Mutations in a nanobody designed against a DUF3168 protein

The target was a DUF3168 domain-containing protein from Microbacterium.

Target sequence: MVGYAELRARLENDLLAEIPAGTFQFVPVQKNIDRPSKPTLMLKLSSVSRHVAAQGVLMPTFVLTVISEKTDPGQADQHLDELLDILLAPIQRLRWVAFRGADKVSFQSKYTAYDIQLEALTAIKKAE

Starting nanobody, numbered sequentially along the chain: EVQLVESGGGLVQAGGSLRLFCAASGFLSSSNPGAWLRQAPGKRREWVALILSSGTAYYADSVKDRFTISRDNAKNTVSLQMNSLKPEDTAIYFCARYLRGRGALWGQGTQVTVSS

Predicted starting complex, target first:
């Protein structure tokens, strides 16, 4: 049975293969961010739900948080919209997850971010 | 249909410079970030540089301070100035453009060969 840590690692690897390397940095969810020089990505398991049609199947929902390094709200807002466009391209190519929405949120009362909701669509393939 | 055409590749000695161009044939959305990637023989394709519609640019650590990505909105081009070239910069260089709702579009690639 594939665990949630393995599923998170797979999602991170699939995203990293498709996003512009060097544009983003991945940091642990619990780590504070202080004056980063580039956008930050965090990936966490947000929730787990039961599959509506398949008994015994669980549907994880992940949140990919992208944080703008810009502290001016107007600059951060525009910056995040373009970063979202870049991230949605690889997400749409992943056949095993679905984009469910994105919300702008505050991060550390200083930065603006998007929380991007990603749901696993079907039964998770065994690791090879 | 939008197509991307790279040009400017070739053979150059180490320490030399090249400028790559990426021209789009067709209409692009107002937000169209541009990027350059490269793939060396036997290696995974890697991102080199990205430029946002605002002009904000990002670089891979391996090319930072040697390469400069830029855009010309009037000509609808994205270019890559490559200075202080090293043999490890030898690769096929691909242009990419991000279009809202379409994902990334890719060019055919242009060969850059840096001889020692």
């Amino acid at each position: 049975m594939v665990g949630y840590a393995e599923l998170r690692a797979r999602l991170e690897n699939d995203l990293l293969a498709e996003i512009p390397a060097g544009t983003f940095q991945f940091v642990p969810v619990q780590k504070n961010i202080d004056r980063p020089s580039k956008p930050t990505l965090m990936l966490k398991l947000s929730s787990v739900s039961r599959h509506v049609a398949a008994q015994g199947v669980l549907m994880p929902t992940f949140v990919l948080t992208v944080i703008s390094e810009k502290t001016d709200p107007g600059q951060a807002d525009q910056h995040l919209d373009e970063l979202l466009d870049i991230l949605l391209a690889p997400i749409q190519r992943l056949r095993w997850v679905a984009f469910r929405g994105a919300d702008k949120v505050s991060f550390q009362s200083k930065y603006t971010a998007y929380d991007i909701q990603l749901e696993a669509l079907t039964a998770i393939k065994k690791a090879e | 249909e939008v197509q991307l055409v790279e040009s400017g590749g070739g053979l150059v000695q180490a320490g030399g410079s090249l400028r790559l161009f990426c021209a789009a044939s067709g209409f692009l959305s107002s937000s169209n970030p541009g990027a350059w990637l490269r793939q060396a023989p036997g290696k995974r394709r890697e991102w080199v540089a990205l430029i946002l519609s605002s002009g904000t640019a990002y670089y891979a650590d391996s090319v930072k301070d040697r390469f400069t990505i830029s855009r010309d909105n009037a000509k609808n081009t994205v270019s890559l100035q490559m200075n202080s070239l090293k043999p490890e910069d030898t690769a096929i260089y691909f242009c990419a453009r991000y279009l809202r709702g379409r994902g990334a579009l890719w060019g055919q690639g242009t060969q850059v060969t840096v001889s020692s």

All structures and binding effects described here were computed, and none was measured.

1. The L50R mutation in CDR2 gave a far lower predicted affinity than the starting design. Leucine had rested against target I86, whereas the arginine mutant could not be placed on the target with confidence. A long, charged side chain probably suited this nonpolar contact poorly.

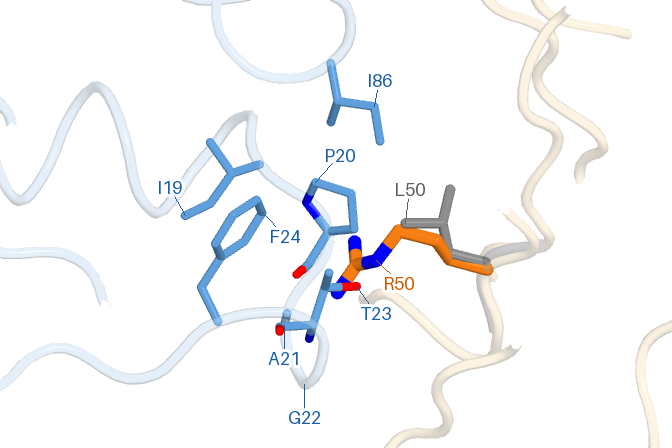
L50R laid onto the earlier design's pose, with the old side chain in gray, the new one in orange and target residues, including P20, T23 and I86, in blue. In every panel, a dashed line is a polar contact in that particular model; some don't hold up in repeat predictions, and the text doesn't count them.

2. S54D, also in CDR2, came out ahead in the prediction and was carried forward. Serine had only grazed target E82, and aspartate only grazed target K70. Nearby, binder T56 and Y58 gained hydrogen bonds to target K70 and E69, respectively, while binder L52 moved its packing from target E82 to H79. The benefit may have come from these adjustments and from placing a negative charge near a lysine.

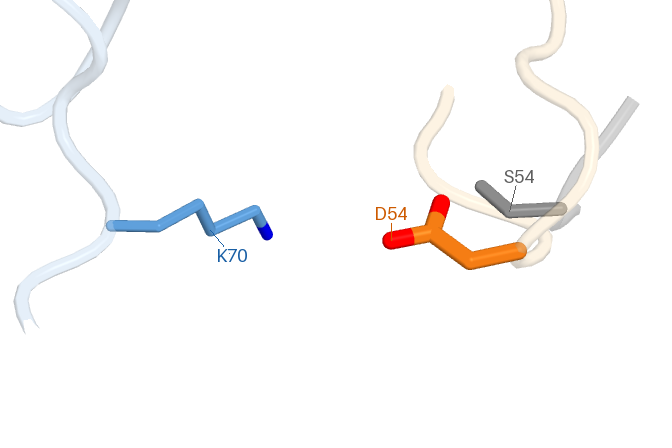
S54D, shown with target K70.

3. Adding P33S in CDR1 lowered the predicted affinity of the S54D design. Proline had packed against target E82 and I86. Serine formed a hydrogen bond to E82 but left I86, and the binder also lost the bond from S31 to target E82 and the packing of L52 against target H79. The new polar contact apparently could not repay these losses.

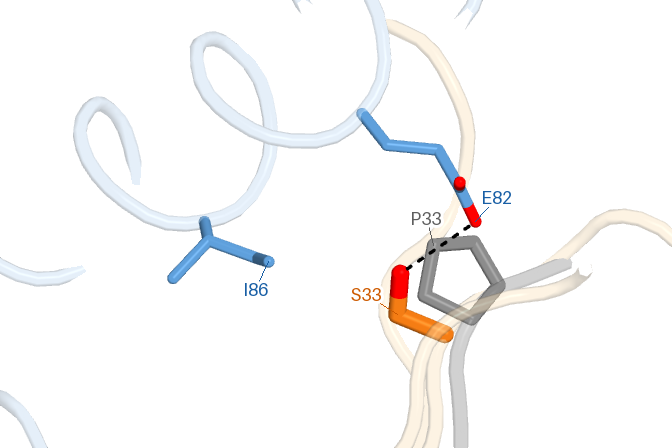
P33S, shown with target E82 and I86.

4. The L50E mutant fell behind the best design so far in the prediction. Leucine had contacted target T23 and I86; glutamate lay against target P20 and I86 and hydrogen-bonded to T23. Binder D54 gained a salt bridge to target K70, but binder S31 lost its bond to target E82. As with arginine, the cost of putting a charge in largely nonpolar surroundings was a likely cause.

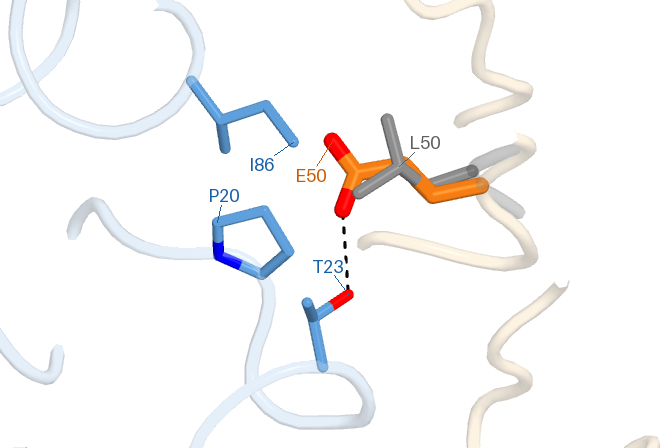
L50E, shown with target P20, T23 and I86.

5. Predicted affinity was lower with S31F in CDR1. Serine had both touched target E82 and hydrogen-bonded to it, whereas phenylalanine kept only the packing. Binder L52 gained a contact with the same glutamate, but added packing seemed a poor substitute for a hydroxyl group paired with a carboxylate.

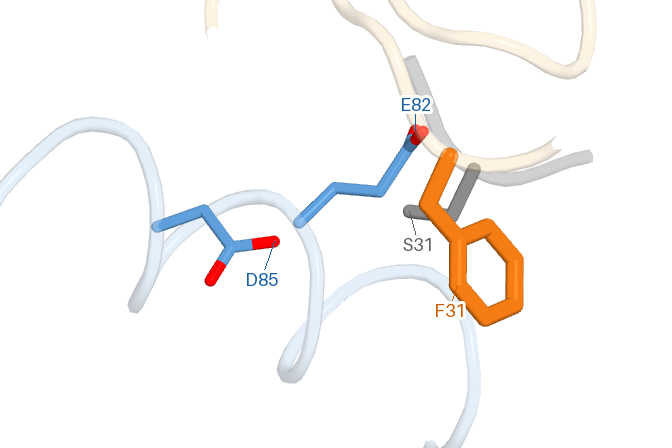
S31F, shown with target E82 and D85.

6. S31K also came out behind in the prediction. Despite its complementary charge, lysine made only marginal contact with target E82, and the serine's hydrogen bond was gone. Binder L52 again picked up packing against that glutamate. The position appeared to need a short, well-placed donor more than a positive charge.

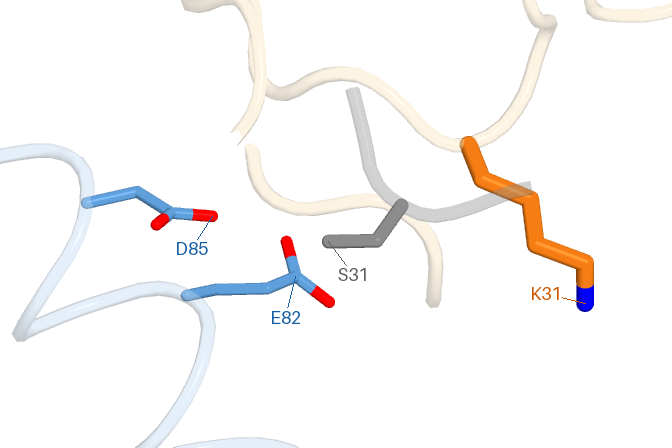
S31K, shown with target E82 and D85.

7. With Y98G in CDR3, predicted affinity was far lower. Tyrosine had lain against target I86, and without its side chain no reliable binding arrangement emerged. Glycine removed a broad packing surface and may also have loosened the loop.

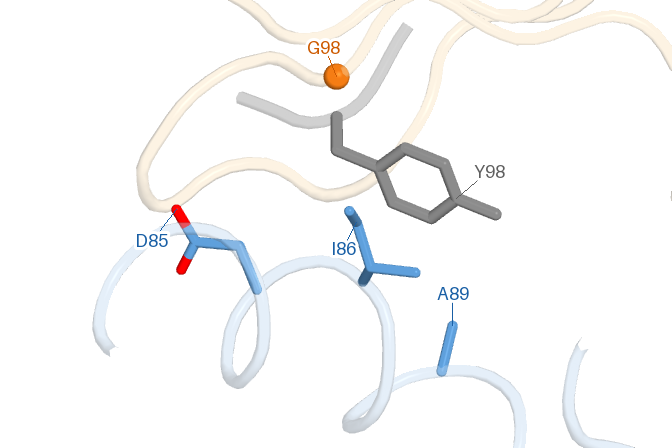
Y98G, shown with target D85, I86 and A89.

8. P33L finished far behind the best design so far in the prediction. Leucine touched target E82 and I86 just as proline had, and the only contact lost was the hydrogen bond from binder S31 to target E82. The contacts alone did not explain so large a drop, though proline's compact, rigid ring may have helped to shape CDR1.

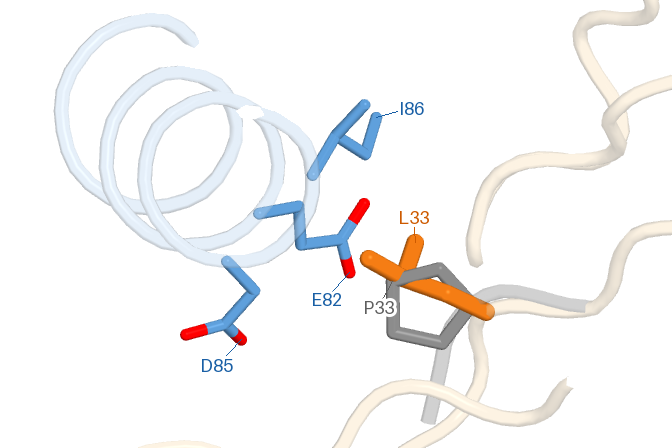
P33L, shown with target E82, D85 and I86.

9. The CDR2 mutation L52S led to a much lower predicted affinity. Leucine had packed against target H79, while serine merely brushed target E82. The binder also lost the S31 hydrogen bond to target E82 and the R100 salt bridge to target D85. A new salt bridge from binder D54 to target K70 and a backbone hydrogen bond from binder G101 to target D85 did not compensate, suggesting that leucine's bulk supported contacts beyond its own.

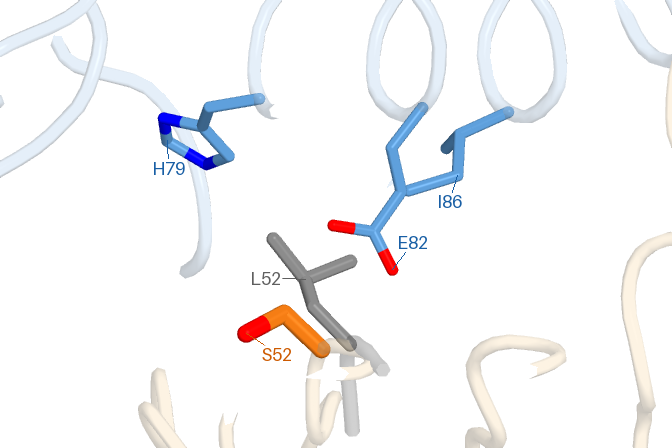
L52S, shown with target H79, E82 and I86.

10. In the prediction, Y98E came out behind. Glutamate gave up tyrosine's contact with target I86 and found no stable partner. Binder S31 lost its hydrogen bond to target E82, binder P33 lost its packing there, and binder L52 slid from target H79 to E82. Together with the glycine mutant, this pointed to a need for nonpolar bulk at position 98.

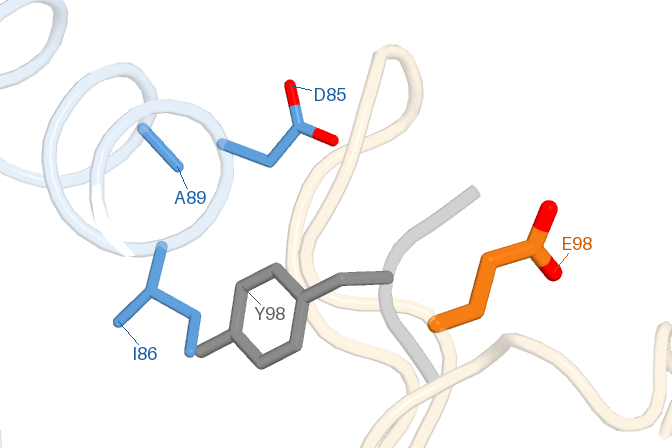
Y98E, shown with target D85, I86 and A89.

11. Reversing a CDR3 charge with R100D lowered the predicted affinity. Arginine had formed a salt bridge with target D85, and aspartate instead brought a negative charge close to it, probably turning attraction into repulsion. The backbone of binder G101 gained a hydrogen bond to target D85, while binder S31 lost its bond to target E82.

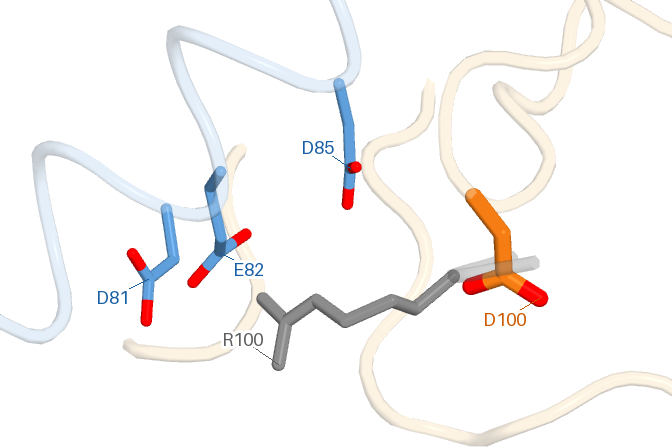
R100D, shown with target D81, E82 and D85.

12. Predicted affinity was higher with Y58W in CDR2, making S54D/Y58W the best design so far. Tryptophan kept tyrosine's packing against target T23 and P39 but gave up its hydrogen bonds to target E69 and H79. That histidine instead gained a hydrogen bond with binder D54 and packing from binder T56, which lost its bond to target K70. The larger ring may have covered its patch better while letting the loop settle around the histidine.

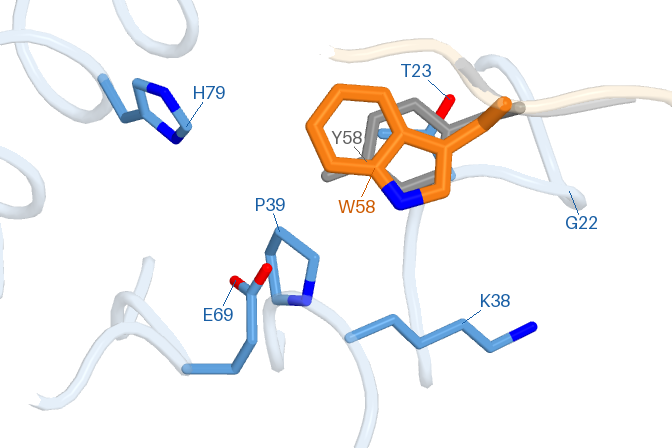
Y58W, shown with target residues including T23, P39, E69 and H79.

13. W58N came out behind S54D/Y58W in the prediction. Asparagine touched target G22 and T23 and hydrogen-bonded to the G22 backbone, but did not reach target P39. Binder L52 and T56 lost their packing against target H79, and binder D54 lost its bond to it. A large aromatic face seemed more useful here than an extra polar contact.

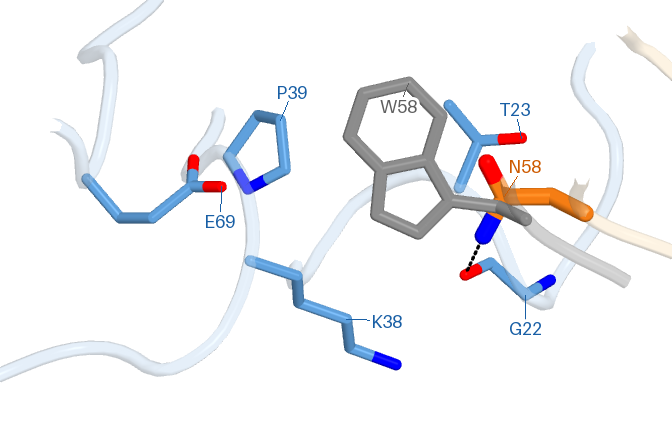
W58N, shown with target residues including G22, T23 and P39.

14. P33S, now made in S54D/Y58W, again gave a lower predicted affinity. Serine scarcely reached proline's partners, target E82 and I86, and the binder shifted on the target. Binder D54 traded its bond to target H79 for a salt bridge with target K70, and binder W58 reached target P20. The binder's S31 hydrogen bond and L52 packing against target H79 were lost as before, consistent with proline helping to seat the interface.

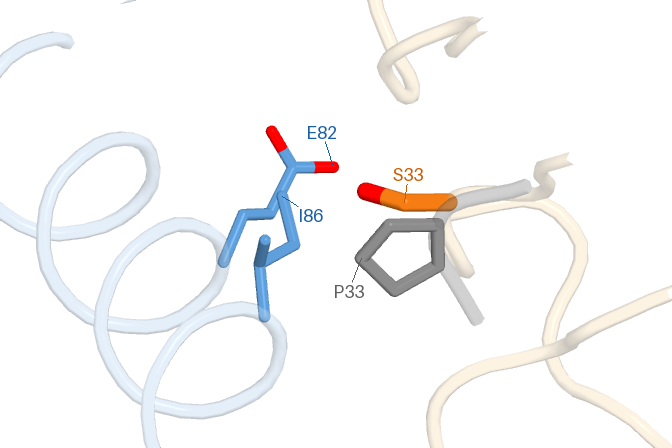
P33S, shown with target E82 and I86.

15. Repeated in S54D/Y58W, Y98G fell behind in the prediction. Tyrosine's packing against target I86 gave way to a faint contact with target D85, and the binder changed position. Its framework residue W47 reached target I86 and P90, and its W58 reached target P20. However, binder S31 lost its bond to target E82, and binder P33 and L50 left target I86 and T23, respectively. The tyrosine appeared to help hold the binder's orientation.

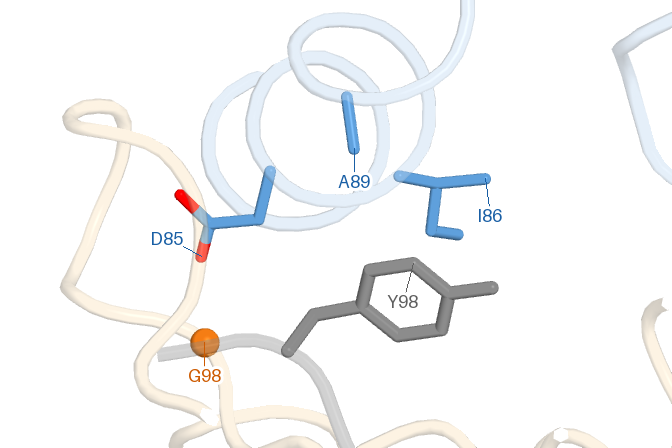
Y98G, shown with target D85, I86 and A89.

16. The R100L mutant had a far lower predicted affinity than the best design so far. Arginine had provided both packing and a salt bridge at target D85, which leucine hardly contacted. Binder L52, D54 and T56 also lost contacts with target H79. Since both acidic and nonpolar replacements were unfavorable, the positive charge probably mattered.

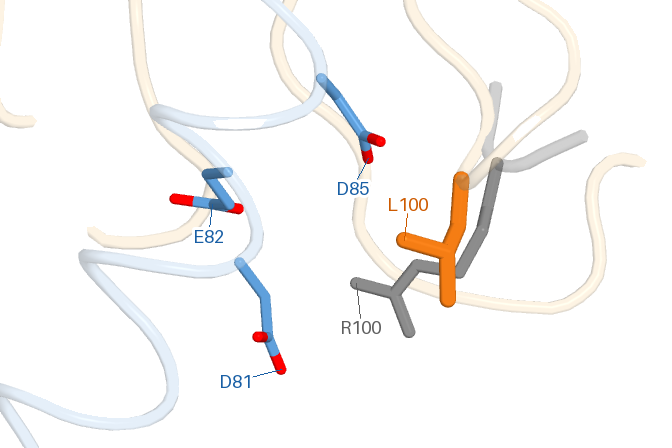
R100L, shown with target D81, E82 and D85.

17. P33K came out far behind in the prediction. Where proline had fitted against target E82 and I86, lysine yielded no trustworthy model of the complex. Its long, flexible chain presumably did not fit the site, despite the acidic residue nearby.

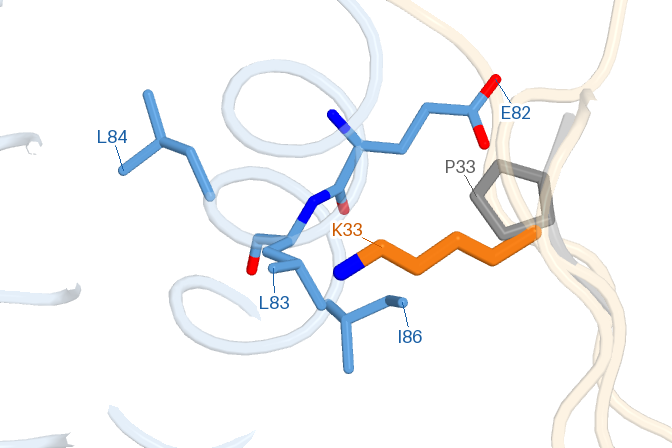
P33K laid onto the earlier design's pose, shown with target E82, L83, L84 and I86.

18. With S31N, predicted affinity was much lower. Asparagine only skimmed target Q78 and E82, losing serine's hydrogen bond and packing at E82, and binder L52, D54 and T56 lost contacts with target H79. Even another hydrogen-bond donor did not replace serine, which suggested that length and geometry were important.

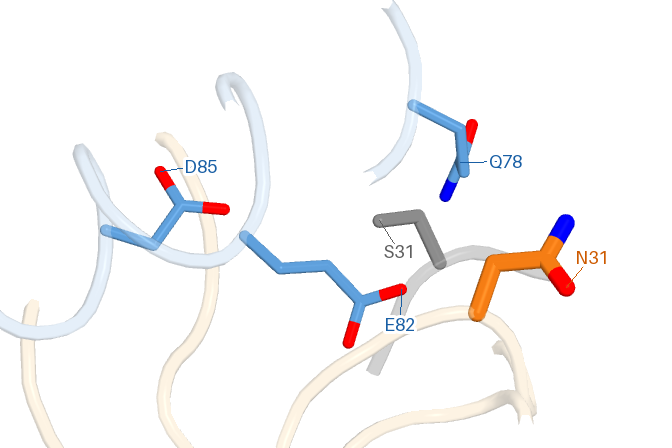
S31N, shown with target Q78, E82 and D85.

The best design overall was S54D/Y58W. It came out far ahead of the starting nanobody in the prediction, and its interface was modelled with moderate confidence.

Final sequence: EVQLVESGGGLVQAGGSLRLFCAASGFLSSSNPGAWLRQAPGKRREWVALILSDGTAWYADSVKDRFTISRDNAKNTVSLQMNSLKPEDTAIYFCARYLRGRGALWGQGTQVTVSS

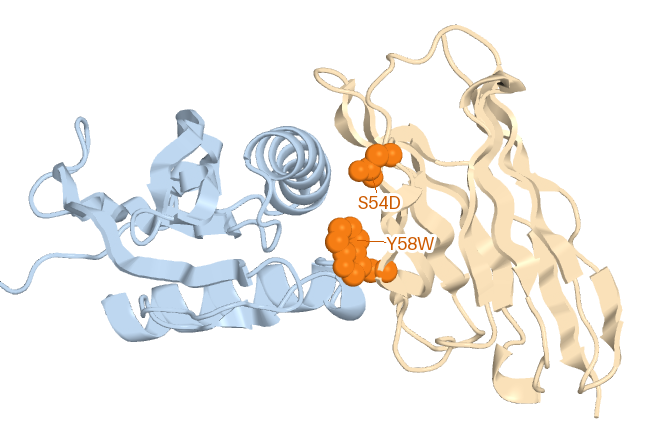
The whole final complex, with the target in pale blue, the binder in pale orange and the S54D/Y58W side chains as orange spheres.

The predictions favored a binder that surrounded target I86 with nonpolar surface: a compact proline at position 33, leucine at 50 and an aromatic tyrosine at 98. The target's neighboring helical acids called for well-placed partners, with the small hydroxyl groups of binder S31 and S53 at E82 and the positive charge of binder R100 at D85. In CDR2, the preferred combination was leucine at 52 and aspartate at 54, which joined T56 around target H79, with a broad tryptophan at 58 over target T23 and P39. Framework residues R44 and W47 also met the target from E18 to P20, although they, like binder S53 and T56, were never mutated.

The predictions disfavored either charge at binder position 50, longer side chains at 31, every tested replacement of the proline at 33, loss of nonpolar bulk at 52, 58 or 98, and loss of the positive charge at 100. New hydrogen bonds or salt bridges did not make up for giving away these features.